User: How can a small protein hold on to a surface where exposed aromatic and aliphatic side chains lie among charged ones? It has to cover the greasy parts without leaving a charge buried and unpaired. My target is a nucleotidyltransferase domain-containing protein from Chitinophagaceae.

Target sequence: MAPVVENNIEKIIEACKLMQVKSLHVFGSAARGNDFSSESDIDFLYSMEIDEQGLTKGNFDYFDLLWKLEEITGRKVDLVADKKIRNKYFAESIASDKVKVYEA

Starting minibinder sequence: MSEEEYEREIKEYAERLKKMGFSEEQIETFIKISKDPRKALNLLIINGSDDEELMFELAELILKAQGRPEEAEEYKRGIRKYVKTLLQ

Predicted complex (target, then binder):
């Protein structure tokens, strides 16, 4: 796991708790840590609970999570939902290298 | 923008969502939350919308109606990032 994630892990976990994120994983170079550079974006995989009206439970909001993670890490963030991913090669890559950051 | 004009525009937007396969319950919820641009856009995102322009239009409509048009670019940045993750 890249230092930018590890050094900020407690702030990232706190944000997930406040926004009622169900799970958060890092994937890609930030998860592997061996090909992550100062120029790399940080890839996160998130999940959330959805109610019977098709809304997230609690105060979860894609934009709040995206903007908060960018603020915490000082890096550009790509935020991917942990649901059906259309590109099977992308989905396989995530499954192979993802690392858990938080689970409610 | 007048309340009547906004209501007409948001209902027209909702009809487009219905044609795309959103359920009657989702449409009712969308209309109830439509004045909150984060919740309205989040509803499209969590239900797997991949139509960038549709989401741009929604952000602009809601923010303009609320006198906050300058915030649209930050929302569009987030929308672009979301759609980009679908194309990978």
């Amino acid at each position: 796991m890249a230092p930018v994630v590890e050094n900020n892990i407690e702030k990232i976990i706190e944000a997930c708790k406040l926004m009622q994120v169900k799970s958060l994983h890092v994937f890609g170079s930030a998860a592997r840590g061996n090909d992550f550079s100062s120029e790399s974006d940080i890839d996160f995989l998130y999940s959330m609970e959805i109610d019977e009206q098709g809304l997230t439970k609690g105060n979860f909001d894609y934009f709040d999570l995206l903007w908060k993670l960018e603020e915490i890490t000082g890096r550009k963030v790509d935020l991917v939902a942990d649901k059906k991913i259309r590109n099977k090669y992308f989905a396989e890559s995530i499954a192979s290298d993802k690392v858990k950051v938080y689970e409610a | 923008m007048s309340e009547e004009e906004y209501e007409r525009e948001i209902k027209e937007y909702a009809e487009r969502l219905k044609k795309m396969g959103f359920s009657e319950e989702q449409i009712e919820t969308f209309i109830k939350i439509s004045k909150d641009p984060r919740k309205a856009l989040n509803l499209l995102i969590i239900n797997g919308s991949d139509d960038e322009e549709l989401m741009f239009e929604l952000a602009e409509l809601i923010l303009k109606a609320q006198g906050r048009p300058e915030e649209a670019e930050e929302y569009k940045r987030g929308i672009r990032k979301y759609v980009k993750t679908l194309l990978q």

Expert: In the starting model, the binder's third helix lies against target L55, Y62 and F63. Its fifth helix runs past target W67, E70 and D78, and its second reaches Q53 and L55. All structures and outcomes here are computed, with each effect judged from a prediction of the interface rather than a measurement.

User: With the starting design as the template, what does Y82F do in the binder?

Expert: It scores level with the template, which stays. Either ring in the fifth helix rests against target Y62, and the hydrogen bond to that residue comes from the binder's backbone, so the hydroxyl appears dispensable.

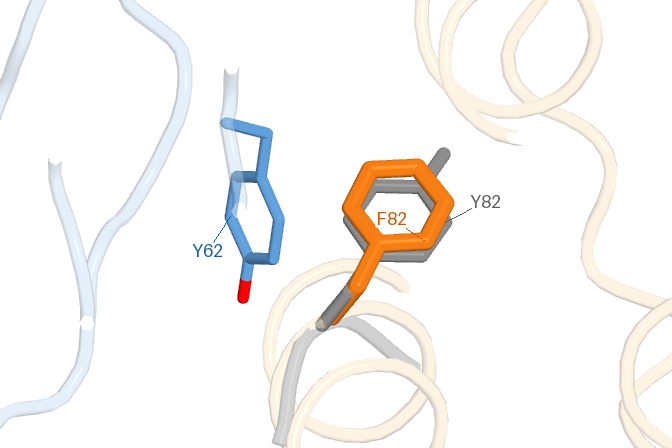
Y82F beside target Y62, with the old side chain gray, the new one orange and target residues blue. Here and below, any dashes link polar atoms that lie close in one sampled model; only those that persist from model to model count as bonds in the text.

User: What about N42F?

Expert: It is predicted to impair binding and is dropped. This third-helix asparagine hydrogen-bonds to the backbone of target Y62. Phenylalanine touches target T56, D61 and Y62 but cannot make that bond, and binder R38 loses its salt bridge to target D61. A small polar group may suit this spot better.

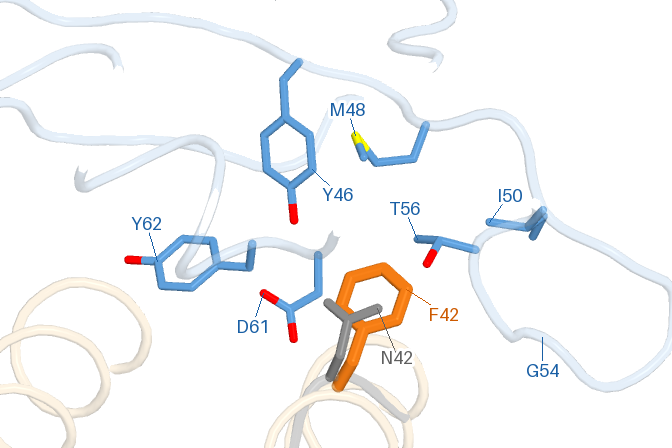
N42F among target residues including T56, D61 and Y62.

User: How does K81R fare?

Expert: It scores far above the template and replaces it. The lysine pairs with target E70 and D78 and touches L66. Arginine pairs with target D41 and D78 instead, lies along K76 and keeps the hydrogen bond to the V77 backbone. Binder K84 also gains a salt bridge to target D41. The broad guanidinium group probably spans these acids better than a single amine can.

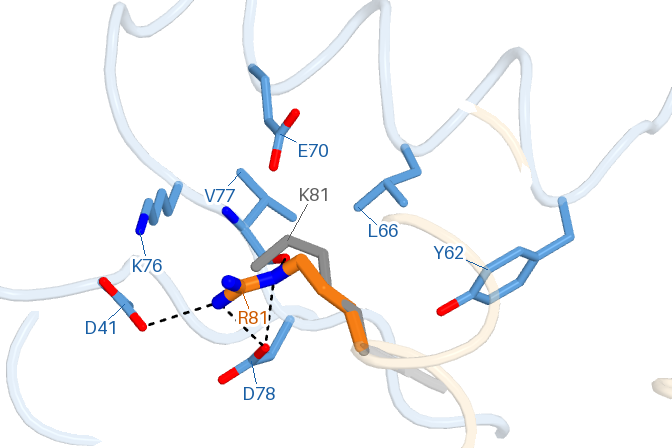
K81R with target D41, E70, K76, V77 and D78.

User: And I33V?

Expert: This is predicted to improve binding, so it joins K81R in the template. The shorter side chain in the second helix only grazes target L55, where isoleucine sits against it. Elsewhere, binder R38 moves from target D61 toward W67, and the backbone of binder G78 bonds to target Y62. The benefit may come from this resettling, since the local contact does not explain it.

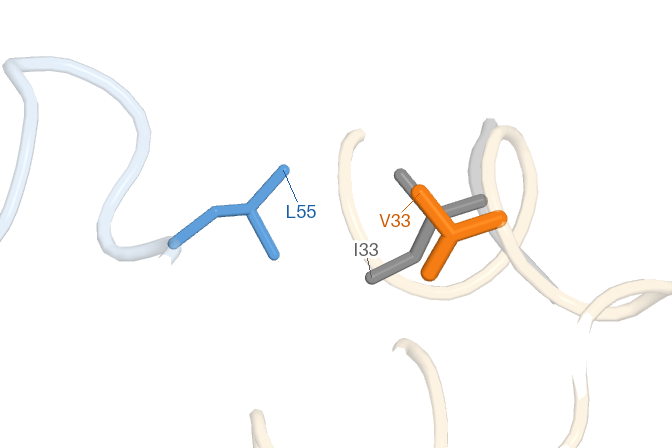
I33V next to target L55.

User: What happens with K84I?

Expert: It is predicted to destabilize the complex severely and is not kept. The lysine pairs with target D41 and D78, whereas isoleucine finds no lasting partner. The salt bridge from binder D50 to target R86 also disappears. Losing all contact here, along with the wider disturbance, could matter more than the charge itself.

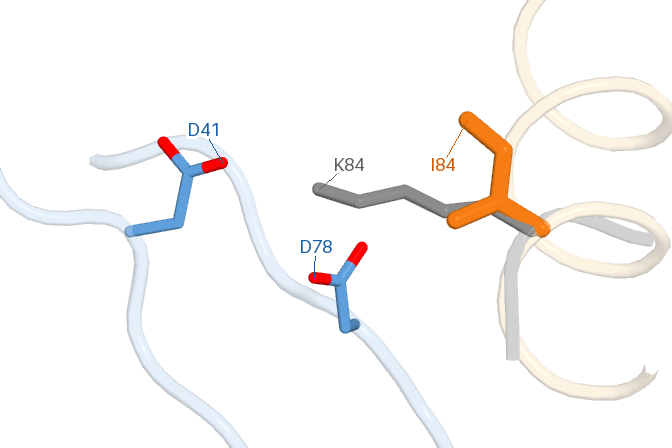
K84I near target D41 and D78.

User: What is the outcome of G48L?

Expert: The design scores far below the template, so glycine stays. This loop residue just brushes target R86, and leucine makes no stable contact. Binder R38 also pulls away from target D64 and W67. An unpartnered hydrophobic group may unsettle the loop, though the contacts give no clear cause.

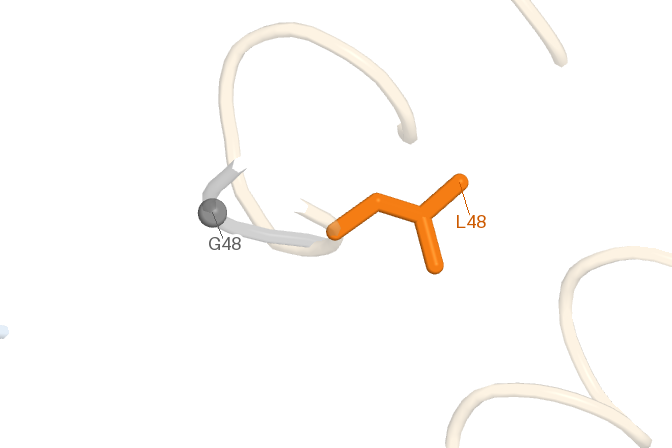
G48L, with no target residue close enough to draw.

User: Suppose a trial combines L41M/L43F/R81K/Y82M.

Expert: The set is predicted to be highly damaging and is discarded. Binder M41 loses the leucine's contact with target F63, while F43 gains a firmer one with L55 and M82 still touches Y62. Binder K81 trades target D41 and D78 for E70, and the binder shifts. Undoing the favorable arginine is a plausible contributor, but this trial cannot apportion the blame.

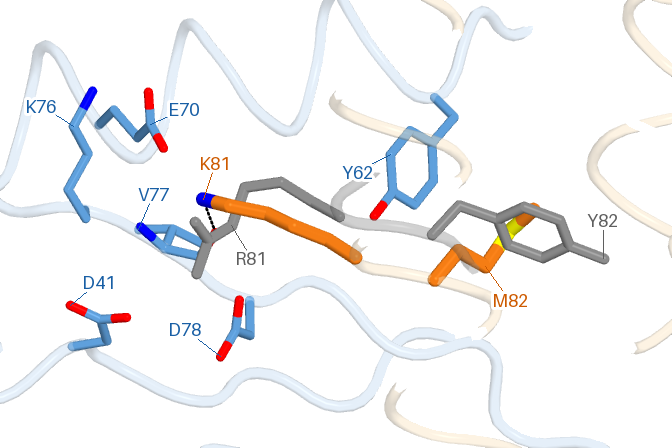
R81K/Y82M with target D41, Y62, E70, K76, V77 and D78.

User: And K32Y/N42F/E74T/G78A?

Expert: It falls far below the template, which is unchanged. Binder Y32 makes no lasting contact, T74 gives up the glutamate's hydrogen bond to target W67, and A78 touches target F63 and W67. Binder F42 spreads over target I50, T56, D61 and Y62, while I46 leaves target L55. N42F is unfavorable alone, so it is a suspect, although the others may contribute.

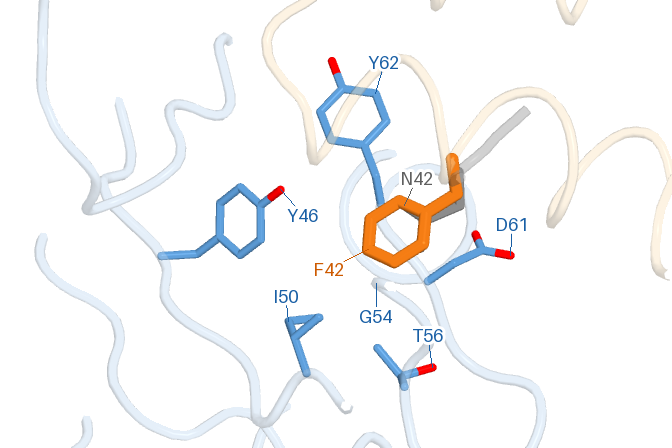
N42F with target residues including I50, T56, D61 and Y62.

User: What does D50W do?

Expert: It is predicted to impair binding greatly, and aspartate is retained. In the binder's loop, the acid pairs with target R86, while tryptophan finds nothing to settle against. Binder Y75 also comes away from target F63 and W67, so the cost may reach well beyond the lost salt bridge.

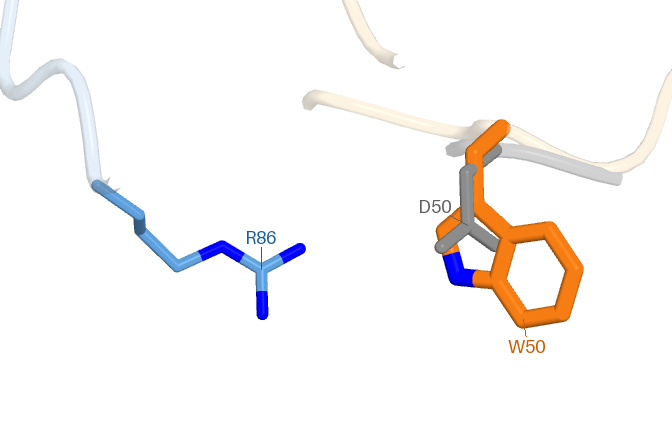
D50W near target R86.

User: How about L43F/E74Q/I79M/R81Q?

Expert: This combination scores far below the template and is set aside. Binder F43 touches target G54, Q74 stays on W67 without a hydrogen bond, and M79 keeps the contact with F63. Binder Q81 hydrogen-bonds to target D78 and the V77 backbone, but a neutral amide cannot form the arginine's salt bridges. That loss is a likely factor, though it is not isolated.

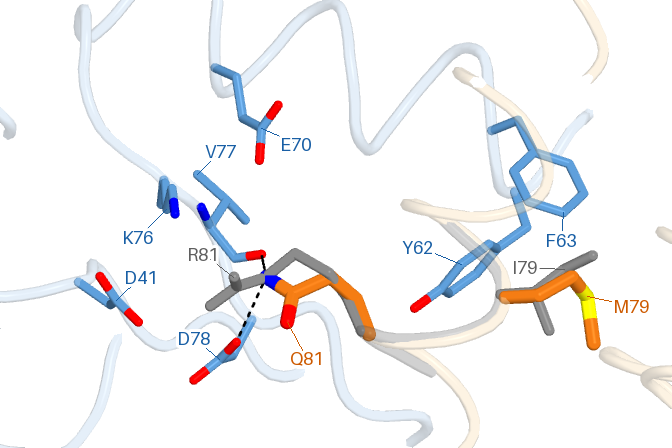
R81Q/I79M with target residues including D41, F63, V77 and D78.

User: What comes of L43Y/I45V/I46M/E74R?

Expert: Together they are predicted to stabilize the complex, and all are carried into the template. Binder Y43 lies against target L55, which leucine only skims, and V45 keeps the contacts with target Y62 and F63. Where isoleucine touches target I50 and L55, flexible M46 reaches Y46, I50, T56, F60 and Y62, keeping its backbone bond to target K83.

Binder R74 rests on target W67, giving up a hydrogen bond but removing an acid from beside target E70. Binder N42 and N47 gain bonds to the backbone of target F60 and G54, respectively. Fuller packing and less repulsion could both help, but no single substitution can be credited.

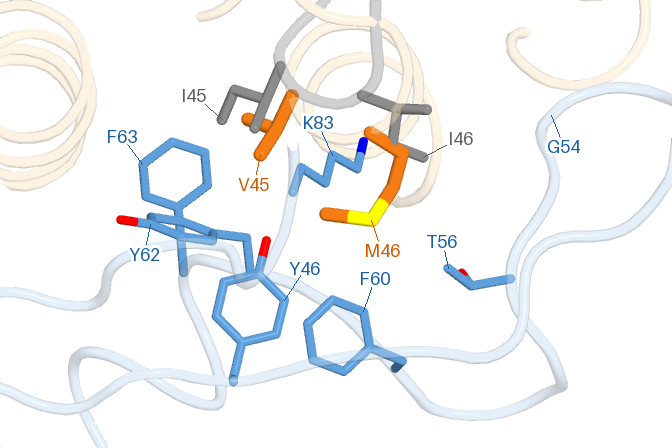
I46M/I45V with target residues including Y46, T56, F60, Y62 and F63.

User: What does G48L do in this template?

Expert: Again it is predicted to be very damaging and is dropped. Neither glycine nor leucine holds a contact here, yet the binder shifts: its V45 leaves target Y62 and F63, and its M46 leaves T56. The harm seems to be indirect, through the placement of the neighboring helix.

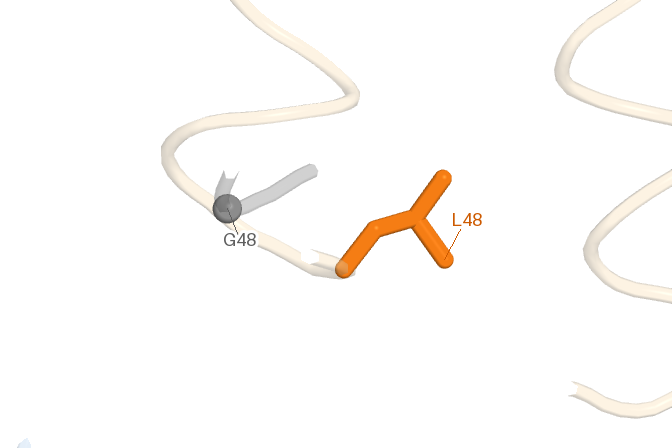
G48L, with no target residue within drawing range.

User: And G48R?

Expert: Arginine is predicted to be tolerated, scoring about the same, so the template keeps glycine. It lies along target K83 and hydrogen-bonds to the backbone of target K84, while binder N42 loses contact with target F60 and D61. The position evidently has room for a side chain, and perhaps arginine fares better than leucine because its polar tip finds a partner.

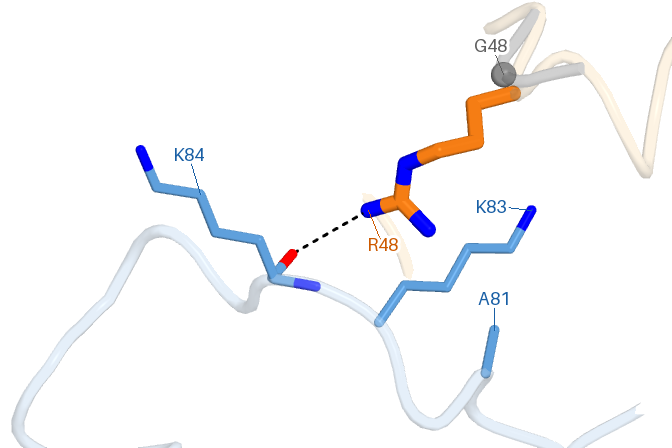
G48R with target A81, K83 and K84.

User: What about G78S?

Expert: Predicted binding is essentially unchanged, and the template stands. Serine meets target F63 and W67, which glycine hardly reaches, and hydrogen-bonds to W67. Binder D50 gains a salt bridge to target R86, but binder K84 loses one to target D78. These changes may cancel.

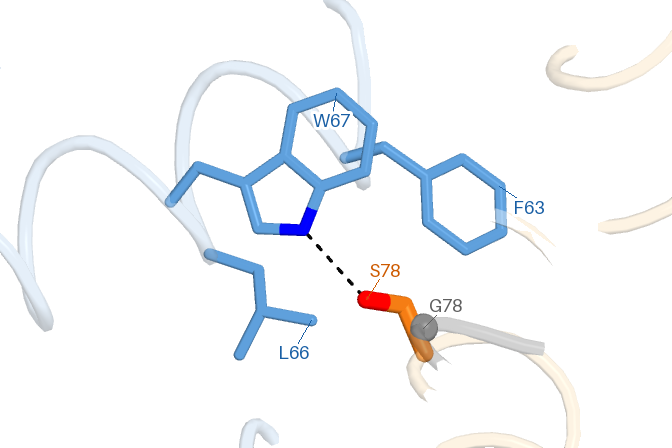
G78S facing target F63, L66 and W67.

User: How does K32R fare?

Expert: It scores on a par with the template and is not adopted. Arginine adds a hydrogen bond to target Q53, where lysine has no regular partner. Such a bond at the rim probably does little more than replace one to water.

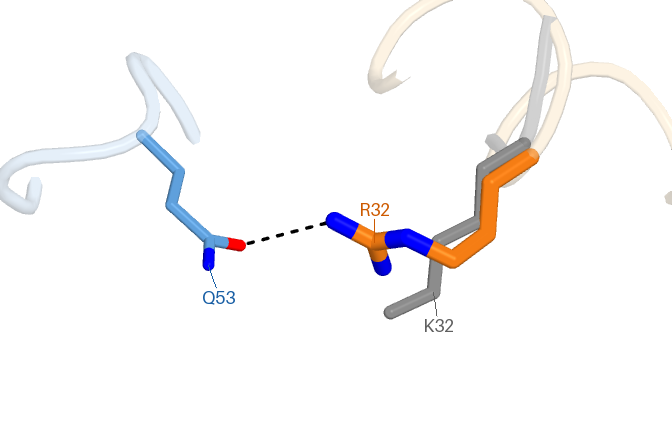
K32R near target Q53.

User: And K35A?

Expert: This is predicted to be neutral, leaving the template as it is. Neither side chain engages the target from this second-helix position, which fits the lack of effect.

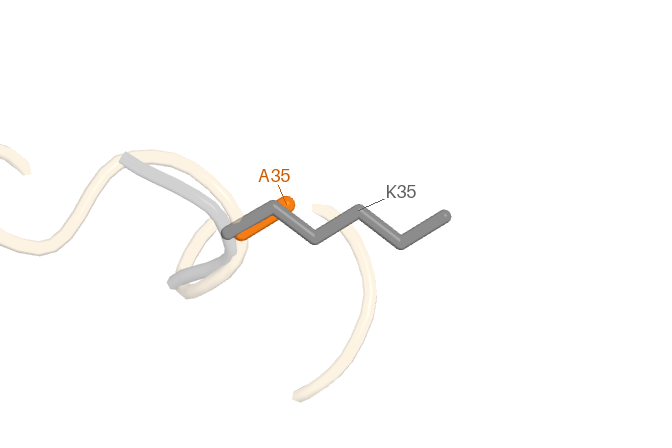
K35A, with no target residue near enough to show.

User: What happens with M46L/I79T/R81M/L87D?

Expert: The set is predicted to destabilize the complex greatly and is rejected. The binder sits in a different orientation, with L46 touching only target Y46 and M48. Binder T79 loses target F63, M81 loses the arginine's salt bridges and backbone bond, and D87 merely brushes target N87. Hydrophobic and charged anchors change together, so their effects cannot be separated.

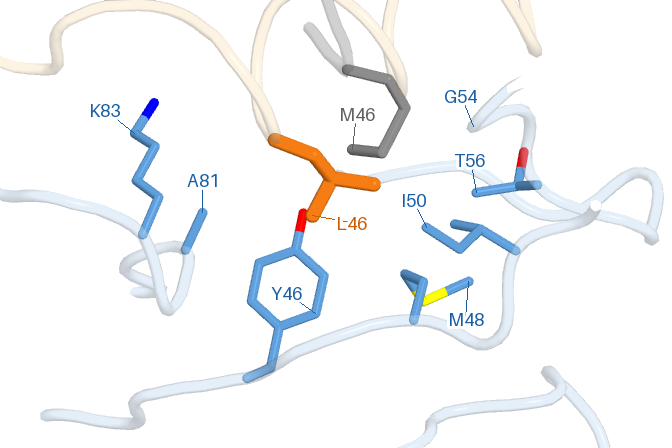
M46L with target residues including Y46, M48, I50 and T56.

User: What does Y82F do in the current template?

Expert: Once more it scores about the same, and tyrosine stays. The ring still rests on target Y62, although binder N42 loses its bond to the target F60 backbone. The hydroxyl again seems to add little.

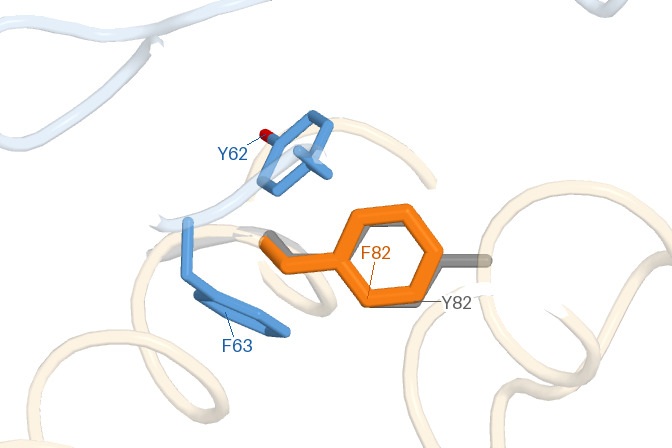
Y82F with target Y62 and F63.

User: And K84Y?

Expert: It is predicted to be tolerated, with no real gain, so lysine remains. Tyrosine gives up the salt bridges to target D41 and D78 but lies against D78. The charge therefore looks replaceable. Keeping contact may be what separates tyrosine from isoleucine, though the two trials use different templates.

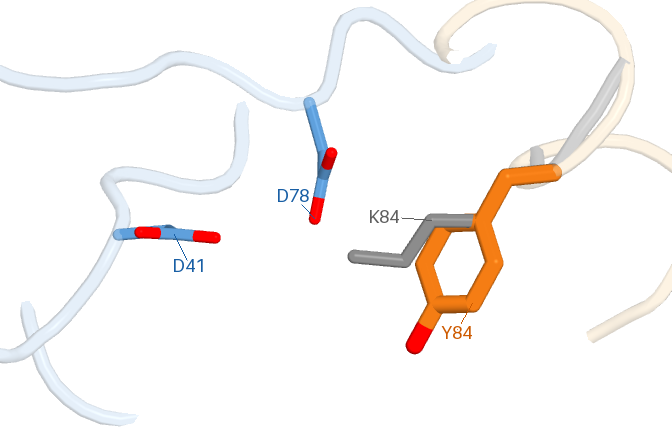
K84Y near target D41 and D78.

User: Which design comes out best overall?

Expert: The template carrying I33V/L43Y/I45V/I46M/E74R/K81R scores far above the starting design and has a confidently predicted interface.

Its sequence: MSEEEYEREIKEYAERLKKMGFSEEQIETFIKVSKDPRKALNYLVMNGSDDEELMFELAELILKAQGRPEEAERYKRGIRRYVKTLLQ

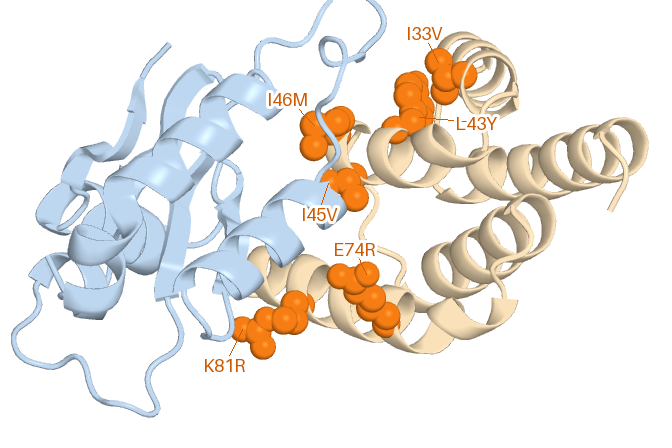
The final complex, with the target pale blue, the binder pale orange and side chains that differ from the start as orange spheres.

User: So what does this target want from a binder?

Expert: The predictions favor arginine at binder position 81, pairing with target D41 and D78 and bonding to the V77 backbone. It gives the clearest gain from a single substitution, and every combination that removes it scores far lower. Nearby, position 84 accepts lysine or tyrosine, both of which reach target D78.

They also favor covering the hydrophobic patch. Binder L41, V45 and I79 meet target F63, a ring at position 82 meets Y62, and M46 reaches among target Y46, I50, F60 and Y62. Binder V33 and Y43 flank target L55, while R74 and Y75 cover W67. Support for V45, M46, Y43 and R74 comes only as a group. Within this patch, binder N42 supplies a small polar partner for the target's backbone.

The substitutions to avoid, according to the predictions, are phenylalanine at binder position 42, leucine at 48, tryptophan at 50 and isoleucine at 84, all of which put a hydrophobic side chain in place of a polar residue or loop glycine. Extra hydrogen bonds from binder positions 32, 48 and 78 are tolerated but bring no predicted advantage.